Changing a nanobody against ribosomal protein uL22

Our target is the bacterial large ribosomal subunit protein uL22: MISKAVSKYVRRTPRKVNHVLRTIRGKNVDYAFMLLKTLKQASKDDVSKTLKSAVSNAFEKGFTDSQRIFISQAYSTEGPILKRFKPRAMGRATRRLKRLSHITIILEEKIV

Our starting nanobody, numbered sequentially along its chain, is: QVQLVESGGGLVQPGGSLRLSCAASGFTFSRRYMSWVRQAPGEGFEWVSSINPSGNVEDGDSAKGRFTTSRDDAKNTLYLQMSNLQPEDTGVYYCATVRVSYDDLDDVSWGQGTQVTVSS

This is the structural model for those sequences.
Amino acid sequence: MISKAVSKYVRRTPRKVNHVLRTIRGKNVDYAFMLLKTLKQASKDDVSKTLKSAVSNAFEKGFTDSQRIFISQAYSTEGPILKRFKPRAMGRATRRLKRLSHITIILEEKIV
Amino acid sequence: QVQLVESGGGLVQPGGSLRLSCAASGFTFSRRYMSWVRQAPGEGFEWVSSINPSGNVEDGDSAKGRFTTSRDDAKNTLYLQMSNLQPEDTGVYYCATVRVSYDDLDDVSWGQGTQVTVSS
Repeated sequence: MISKAVSKYVRRTPRKVNHVLRTIRGKNVDYAFMLLKTLKQASKDDVSKTLKSAVSNAFEKGFTDSQRIFISQAYSTEGPILKRFKPRAMGRATRRLKRLSHITIILEEKIV
Repeated sequence: QVQLVESGGGLVQPGGSLRLSCAASGFTFSRRYMSWVRQAPGEGFEWVSSINPSGNVEDGDSAKGRFTTSRDDAKNTLYLQMSNLQPEDTGVYYCATVRVSYDDLDDVSWGQGTQVTVSS
């Protein structure tokens, strides 16, 4: 492992995020950014931000040859449920429960 | 500055073949991942294939078994050999490259595209 990035409290379900993460897992970072640009799913933006953070962390450690940097792990986990528990004052209360997620991307160096 | 110029598109009948070319300049072509991306009328972009500096190719679902991606580093040129073309392959085909660096972590450069039309 040369770097790791975690995006916490992403407003997407883990299932939706994992769908995107499967497409980039095991791929070179240059390729992964290109692929993410072509995807239609909204979760791609959250994944792209996490990948940018992981690559930036790798650059800060001196791993600057992006052609040798690969995504070794890419997964999402369940975060908390976003909810608002306020007493009703008047009228109808509409509450929606949203499962948040945490995105983890781990990079490694490979000889190519 | 990065320049990518696609050519070789045209009108073909179903089952036909085309060879697309992408002339590259303004960067070290031999060190870059290069990609083909297409856009059908009224649709978003679809990744077709990518080729790394060592010549290893990854194909998208639409390309497997029908399209061959290659590169000629001496000529700074990316190729896409398309065969058994179908009407669903109609669209604009773009050559693209990504450079990840301290200044631009996900800067994508695109060509203007070349039109491929498959109809009888």

Every structure and every effect on binding here is a computed prediction, not a measurement.

We begin with S35P + L105T. The binder's Ser35, in CDR1, rests against the target's Met34, and its Leu105, in CDR3, against Lys52 and Phe59. With these changes applied, predicted binding is reduced, and we keep the starting design. No reliable pose emerges, so we can only guess: proline may strain the backbone, and threonine offers less hydrophobic surface than leucine.

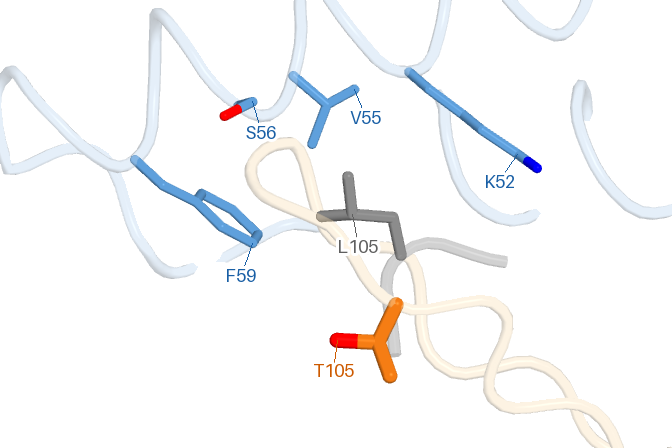
L105T, overlaid on the earlier design's pose near the target's Lys52 and Phe59, with the old side chain gray, the new one orange and target residues blue. Here and below, any dashes link polar atoms that lie close in one sampled model; some don't hold up in repeat predictions, and the text doesn't count them.

Next comes Y33M + Y102I. Tyr33, in CDR1, lies against the target's Asn28, Asp30 and Tyr31, while Tyr102, in CDR3, touches Phe59 and Thr64 and hydrogen-bonds to the Phe59 backbone. For predicted binding, the pair is highly beneficial, and this becomes the best design so far. The binder's Met33 trades Asn28 for the target's Met34, which framework Trp110 now reaches too, and Ile102 keeps only Phe59. Flexible methionine may fit this helix better than a rigid ring, though either change could be responsible.

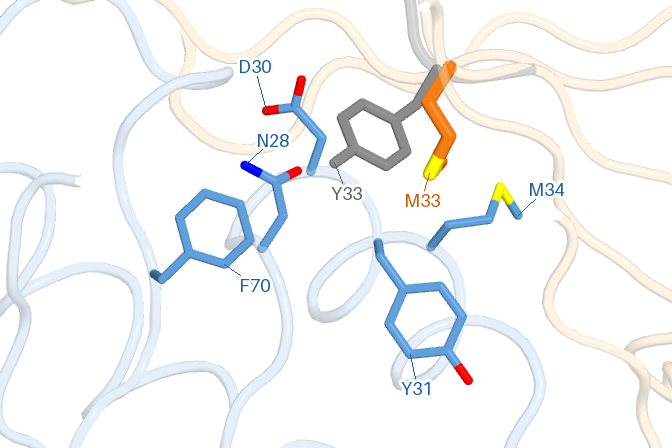
Y33M beside the target's Asn28, Asp30, Tyr31 and Met34.

Now take S54Y + V108S. Ser54, in CDR2, only grazes the target's Val112, and Val108, in CDR3, contacts Met34 and Lys37. Owing to these changes, the modelled complex strengthens, so we carry both forward. Tyr54 settles against Val112, Ser108 stays beside Lys37, and the binder's Asp106 gains a backbone hydrogen bond with that lysine. The ring probably adds buried surface, while the small serine may let CDR3 sit closer.

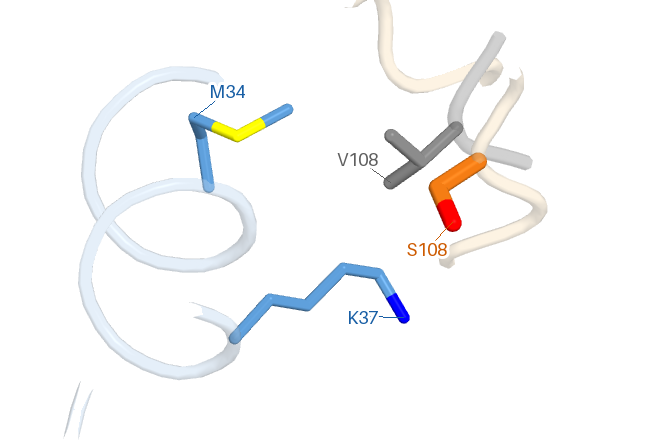
V108S beside the target's Met34 and Lys37.

In Y54S + S101L, we remove that ring from the target's Val112 and replace CDR3's Ser101, which just brushes Phe59. If these changes were made, binding would be expected to suffer badly against the best design so far. Ser54 finds no lasting contact, and Leu101 hardly reaches Phe59. The lost tyrosine packing is the likelier cause.

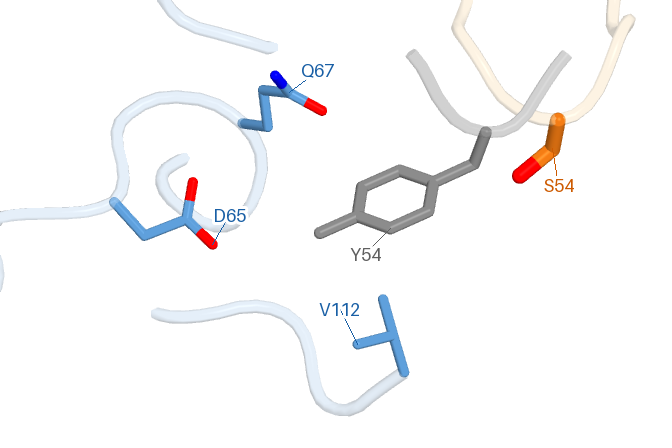
Y54S near the target's Asp65, Gln67 and Val112.

Consider M33G + S50F. The binder's Met33 lies on the target's Asp30 and Tyr31, and Ser50, in CDR2, skims Tyr31. Against the best design so far, this mutant is predicted to be much weaker. Phe50 takes over both of the methionine's partners, while Gly33 merely grazes Gln67. Apparently, covering the same residues from another position is no substitute.

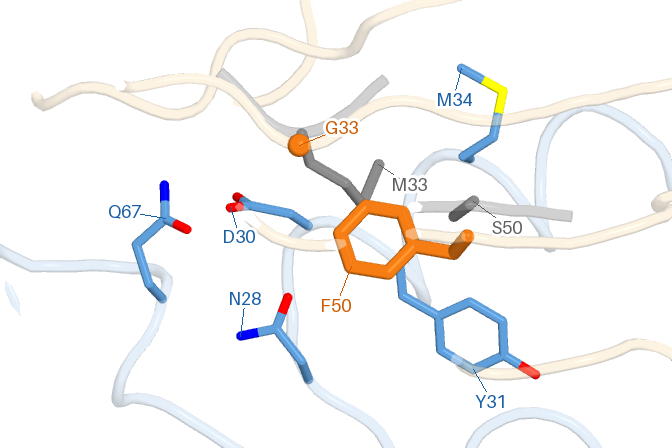
M33G + S50F around the target's Asp30, Tyr31 and Gln67.

We turn to S35G + S108R, where the two binder serines touch the target's Met34 and Lys37, respectively. With this pair applied, predicted binding falls sharply. Gly35 loses Met34. Arg108 hydrogen-bonds to the backbone of the target's Phe33, but brings a positive charge close to Lys37, and the binder's Asp106 loses its backbone hydrogen bond. Repulsion and lost packing plausibly both contribute.

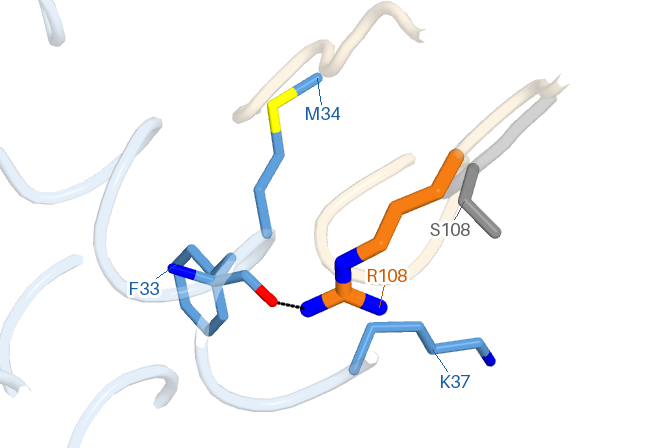
S108R beside the target's Phe33, Met34 and Lys37.

In S50T + T97I, the binder's Ser50 has only its faint contact with the target's Tyr31, and Thr97, in CDR3, has no stable partner. For predicted binding, the combination is very harmful. There is no trustworthy pose, and the old contacts do not explain so large a loss.

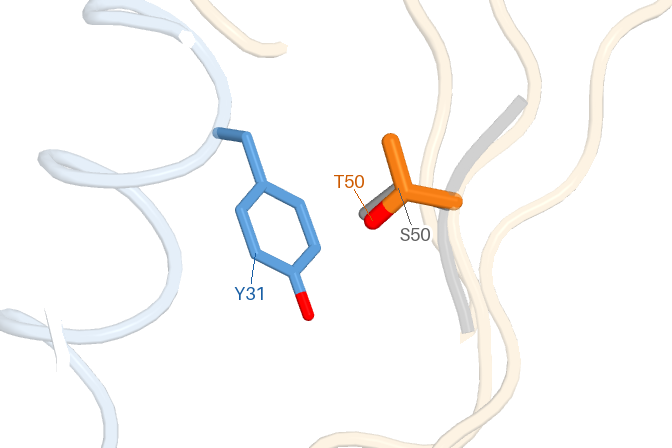
S50T near the target's Tyr31.

Then we have V98L + L105G, both in CDR3. Val98 touches the target's Met34, and Leu105 spans Lys52, Val55, Ser56 and Phe59. Owing to these changes, the modelled complex weakens. Leu98 adds the target's Phe33, but Gly105 scarcely reaches Lys52, and the neighboring Asp106 loses several contacts. Stripping the leucine from that helix probably costs more than the larger residue at 98 returns.

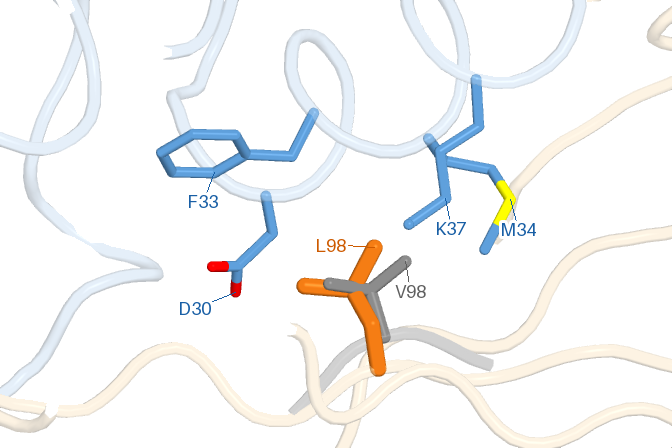
V98L beside the target's Phe33, Met34 and Lys37.

Now M33I + D106L. The binder's Met33 sits on the target's Asp30 and Tyr31. Its Asp106, in CDR3, touches Phe33, forms salt bridges with Lys37 and Lys52, and makes that backbone hydrogen bond with Lys37. If these changes were made, predicted binding would be severely compromised. Ile33 reaches only Asn28, and Leu106 touches Phe33 and Lys37 without any polar bonds. Hydrophobic contact seems a poor exchange for a negative charge between two lysines.

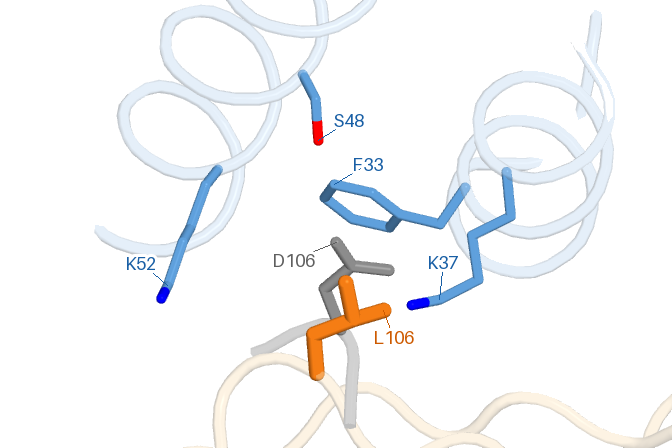
D106L among the target's Phe33, Lys37 and Lys52.

E58Y + D106W replaces two acidic binder residues. Glu58, in CDR2, pairs with the target's Lys27 and touches Tyr31, while Asp106 pairs with Lys37 and Lys52. Compared with the best design so far, the mutant is computed to be far weaker. Tyr58 keeps Tyr31, and Trp106 lies against Phe33, Lys52 and Val55. The rings find surfaces, but probably cannot repay the missing salt bridges.

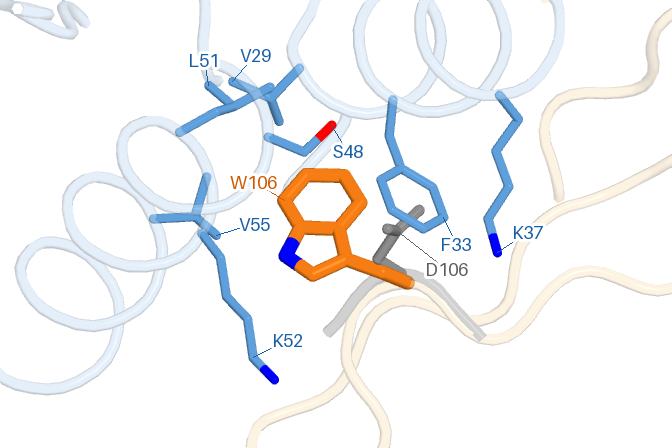
D106W among the target's Phe33, Lys37, Lys52 and Val55.

Take V100Q + D106Y. Val100, in CDR3, nestles among the target's Asp30, Phe33, Phe59 and Ser66, and Asp106 again starts between the lysines. With both changes applied, predicted binding is reduced. Gln100 hydrogen-bonds to Asp30 and Ser66 but leaves the phenylalanines, and Tyr106 touches Phe33 and Val55. The new hydrogen bonds may soften the loss of charge pairing, but we cannot separate the effects.

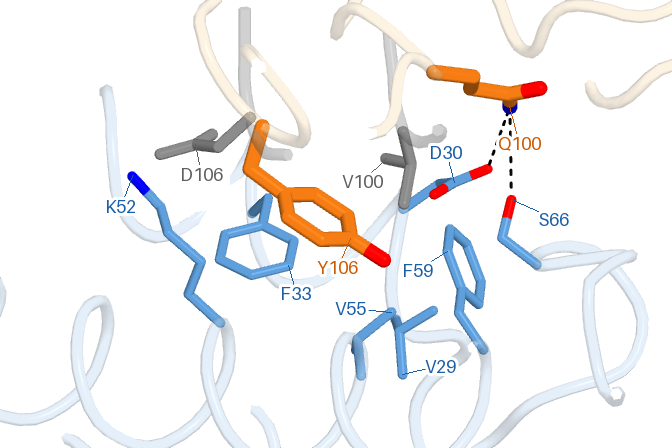
V100Q + D106Y near the target's Asp30, Phe33, Val55 and Ser66.

In V98H + L105D, we revisit the binder's valine on the target's Met34 and its leucine along the helix from Lys52 to Phe59. For predicted binding, these changes are strongly detrimental. His98 touches Phe33 and Met34, while Asp105 has only a glancing contact with Lys52. A nearby lysine evidently does not guarantee a salt bridge, and this stretch seems to prefer a hydrophobic partner.

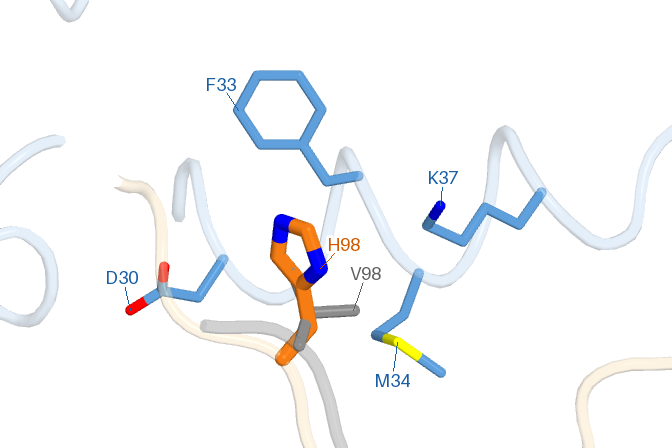
V98H beside the target's Phe33, Met34 and Lys37.

Next is R99S + S101L, both in CDR3. Arg99 has no consistent contact with the target, and Ser101 only brushes its Phe59. Owing to this pair, the modelled complex strengthens, giving us a new best design so far. Neither new residue gains a contact. Elsewhere, the binder's Leu105 reaches Phe33, while its Val100 loses Phe59 and its Asp106 loses the Lys52 salt bridge, so the contacts do not readily explain the gain. Perhaps removing a positive charge helps against this lysine-rich surface. That Leu101 is tolerated here also points to Y54S as the earlier problem.

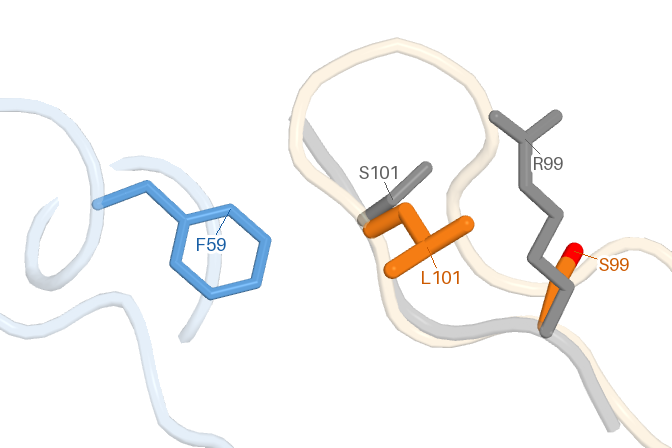
R99S + S101L near the target's Phe59.

From this design we try S50I + D106M. The binder's Ser50 skims the target's Tyr31, and its Asp106 touches Phe33 and bonds with Lys37. If these changes were made, predicted binding would be greatly impaired. No dependable pose appears, though crowding at 50 and a lost charge at 106 would both fit earlier mutants.

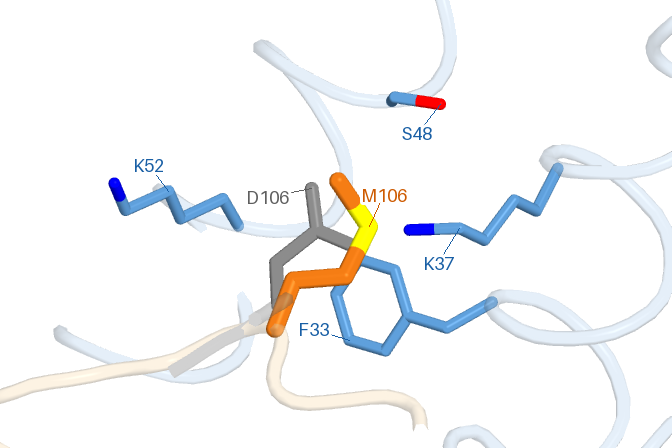
D106M with the target's Phe33, Lys37 and Lys52.

In S50D + V100L, we replace the same serine beside the target's Tyr31, along with the binder's Val100, which touches Asp30, Phe33 and Ser66. Against the best design so far, the prediction is much weaker binding. Again the pose is uncertain. Both sites may have little spare room, and the new aspartate could be repelled by the target's Asp30.

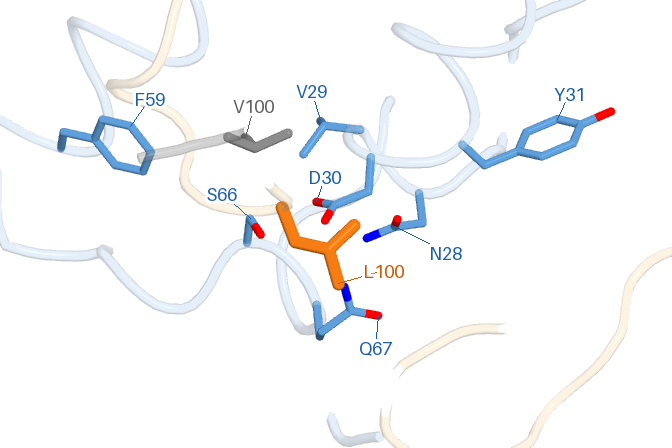
V100L, overlaid on the earlier design's pose near the target's Asp30, Phe59 and Ser66.

Now consider M33L + S108V. The binder's Met33 contacts the target's Asp30, Tyr31 and Met34, and its Ser108 contacts Lys37. With these changes applied, predicted binding drops steeply. Leu33 misses Met34. Val108 reaches it, but the binder's Asp106 loses its backbone hydrogen bond, despite regaining the Lys52 salt bridge. That hydrogen bond appeared when serine arrived at 108, which suggests that a small residue there helps seat the loop.

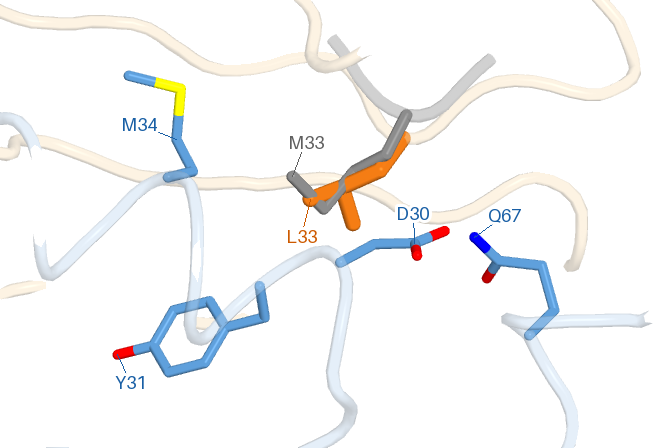
M33L beside the target's Asp30, Tyr31 and Met34.

Our best design overall therefore carries Y33M + S54Y + R99S + S101L + Y102I + V108S. It is predicted to bind far better than the start, with a confidently modelled interface.

Its sequence is: QVQLVESGGGLVQPGGSLRLSCAASGFTFSRRMMSWVRQAPGEGFEWVSSINPYGNVEDGDSAKGRFTTSRDDAKNTLYLQMSNLQPEDTGVYYCATVSVLIDDLDDSSWGQGTQVTVSS

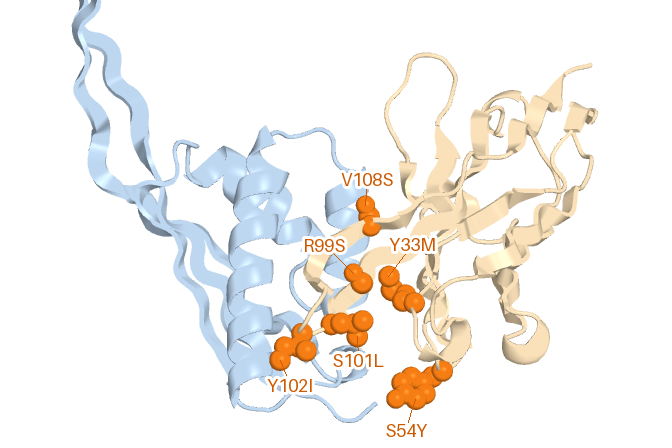
The whole final complex, with the target pale blue, the binder pale orange and side chains that differ from the start as orange spheres.

So what does this target want? The predictions favor broad packing along its helix from Asp30 to Thr38, supplied by the binder's Met33, Ser35, Val98 and Val100 and by framework Val37, Phe45, Trp47 and Trp110. They favor a tyrosine at binder position 54 against the target's Gln67 and Val112, and hydrophobic Ile102 and Leu105 against its Phe59. Facing the target's Lys37, they favor an aspartate at 106 with a small serine at 108.

Because the changes come in pairs, each single preference remains an inference. Still, the predictions argue against giving up the charge at 106, shortening the leucine at 105, putting arginine at 108, swapping Met33 for glycine or a branched side chain, and placing proline or glycine at 35. They also favor leaving Ser50 alone, since every mutant that enlarges it fares much worse.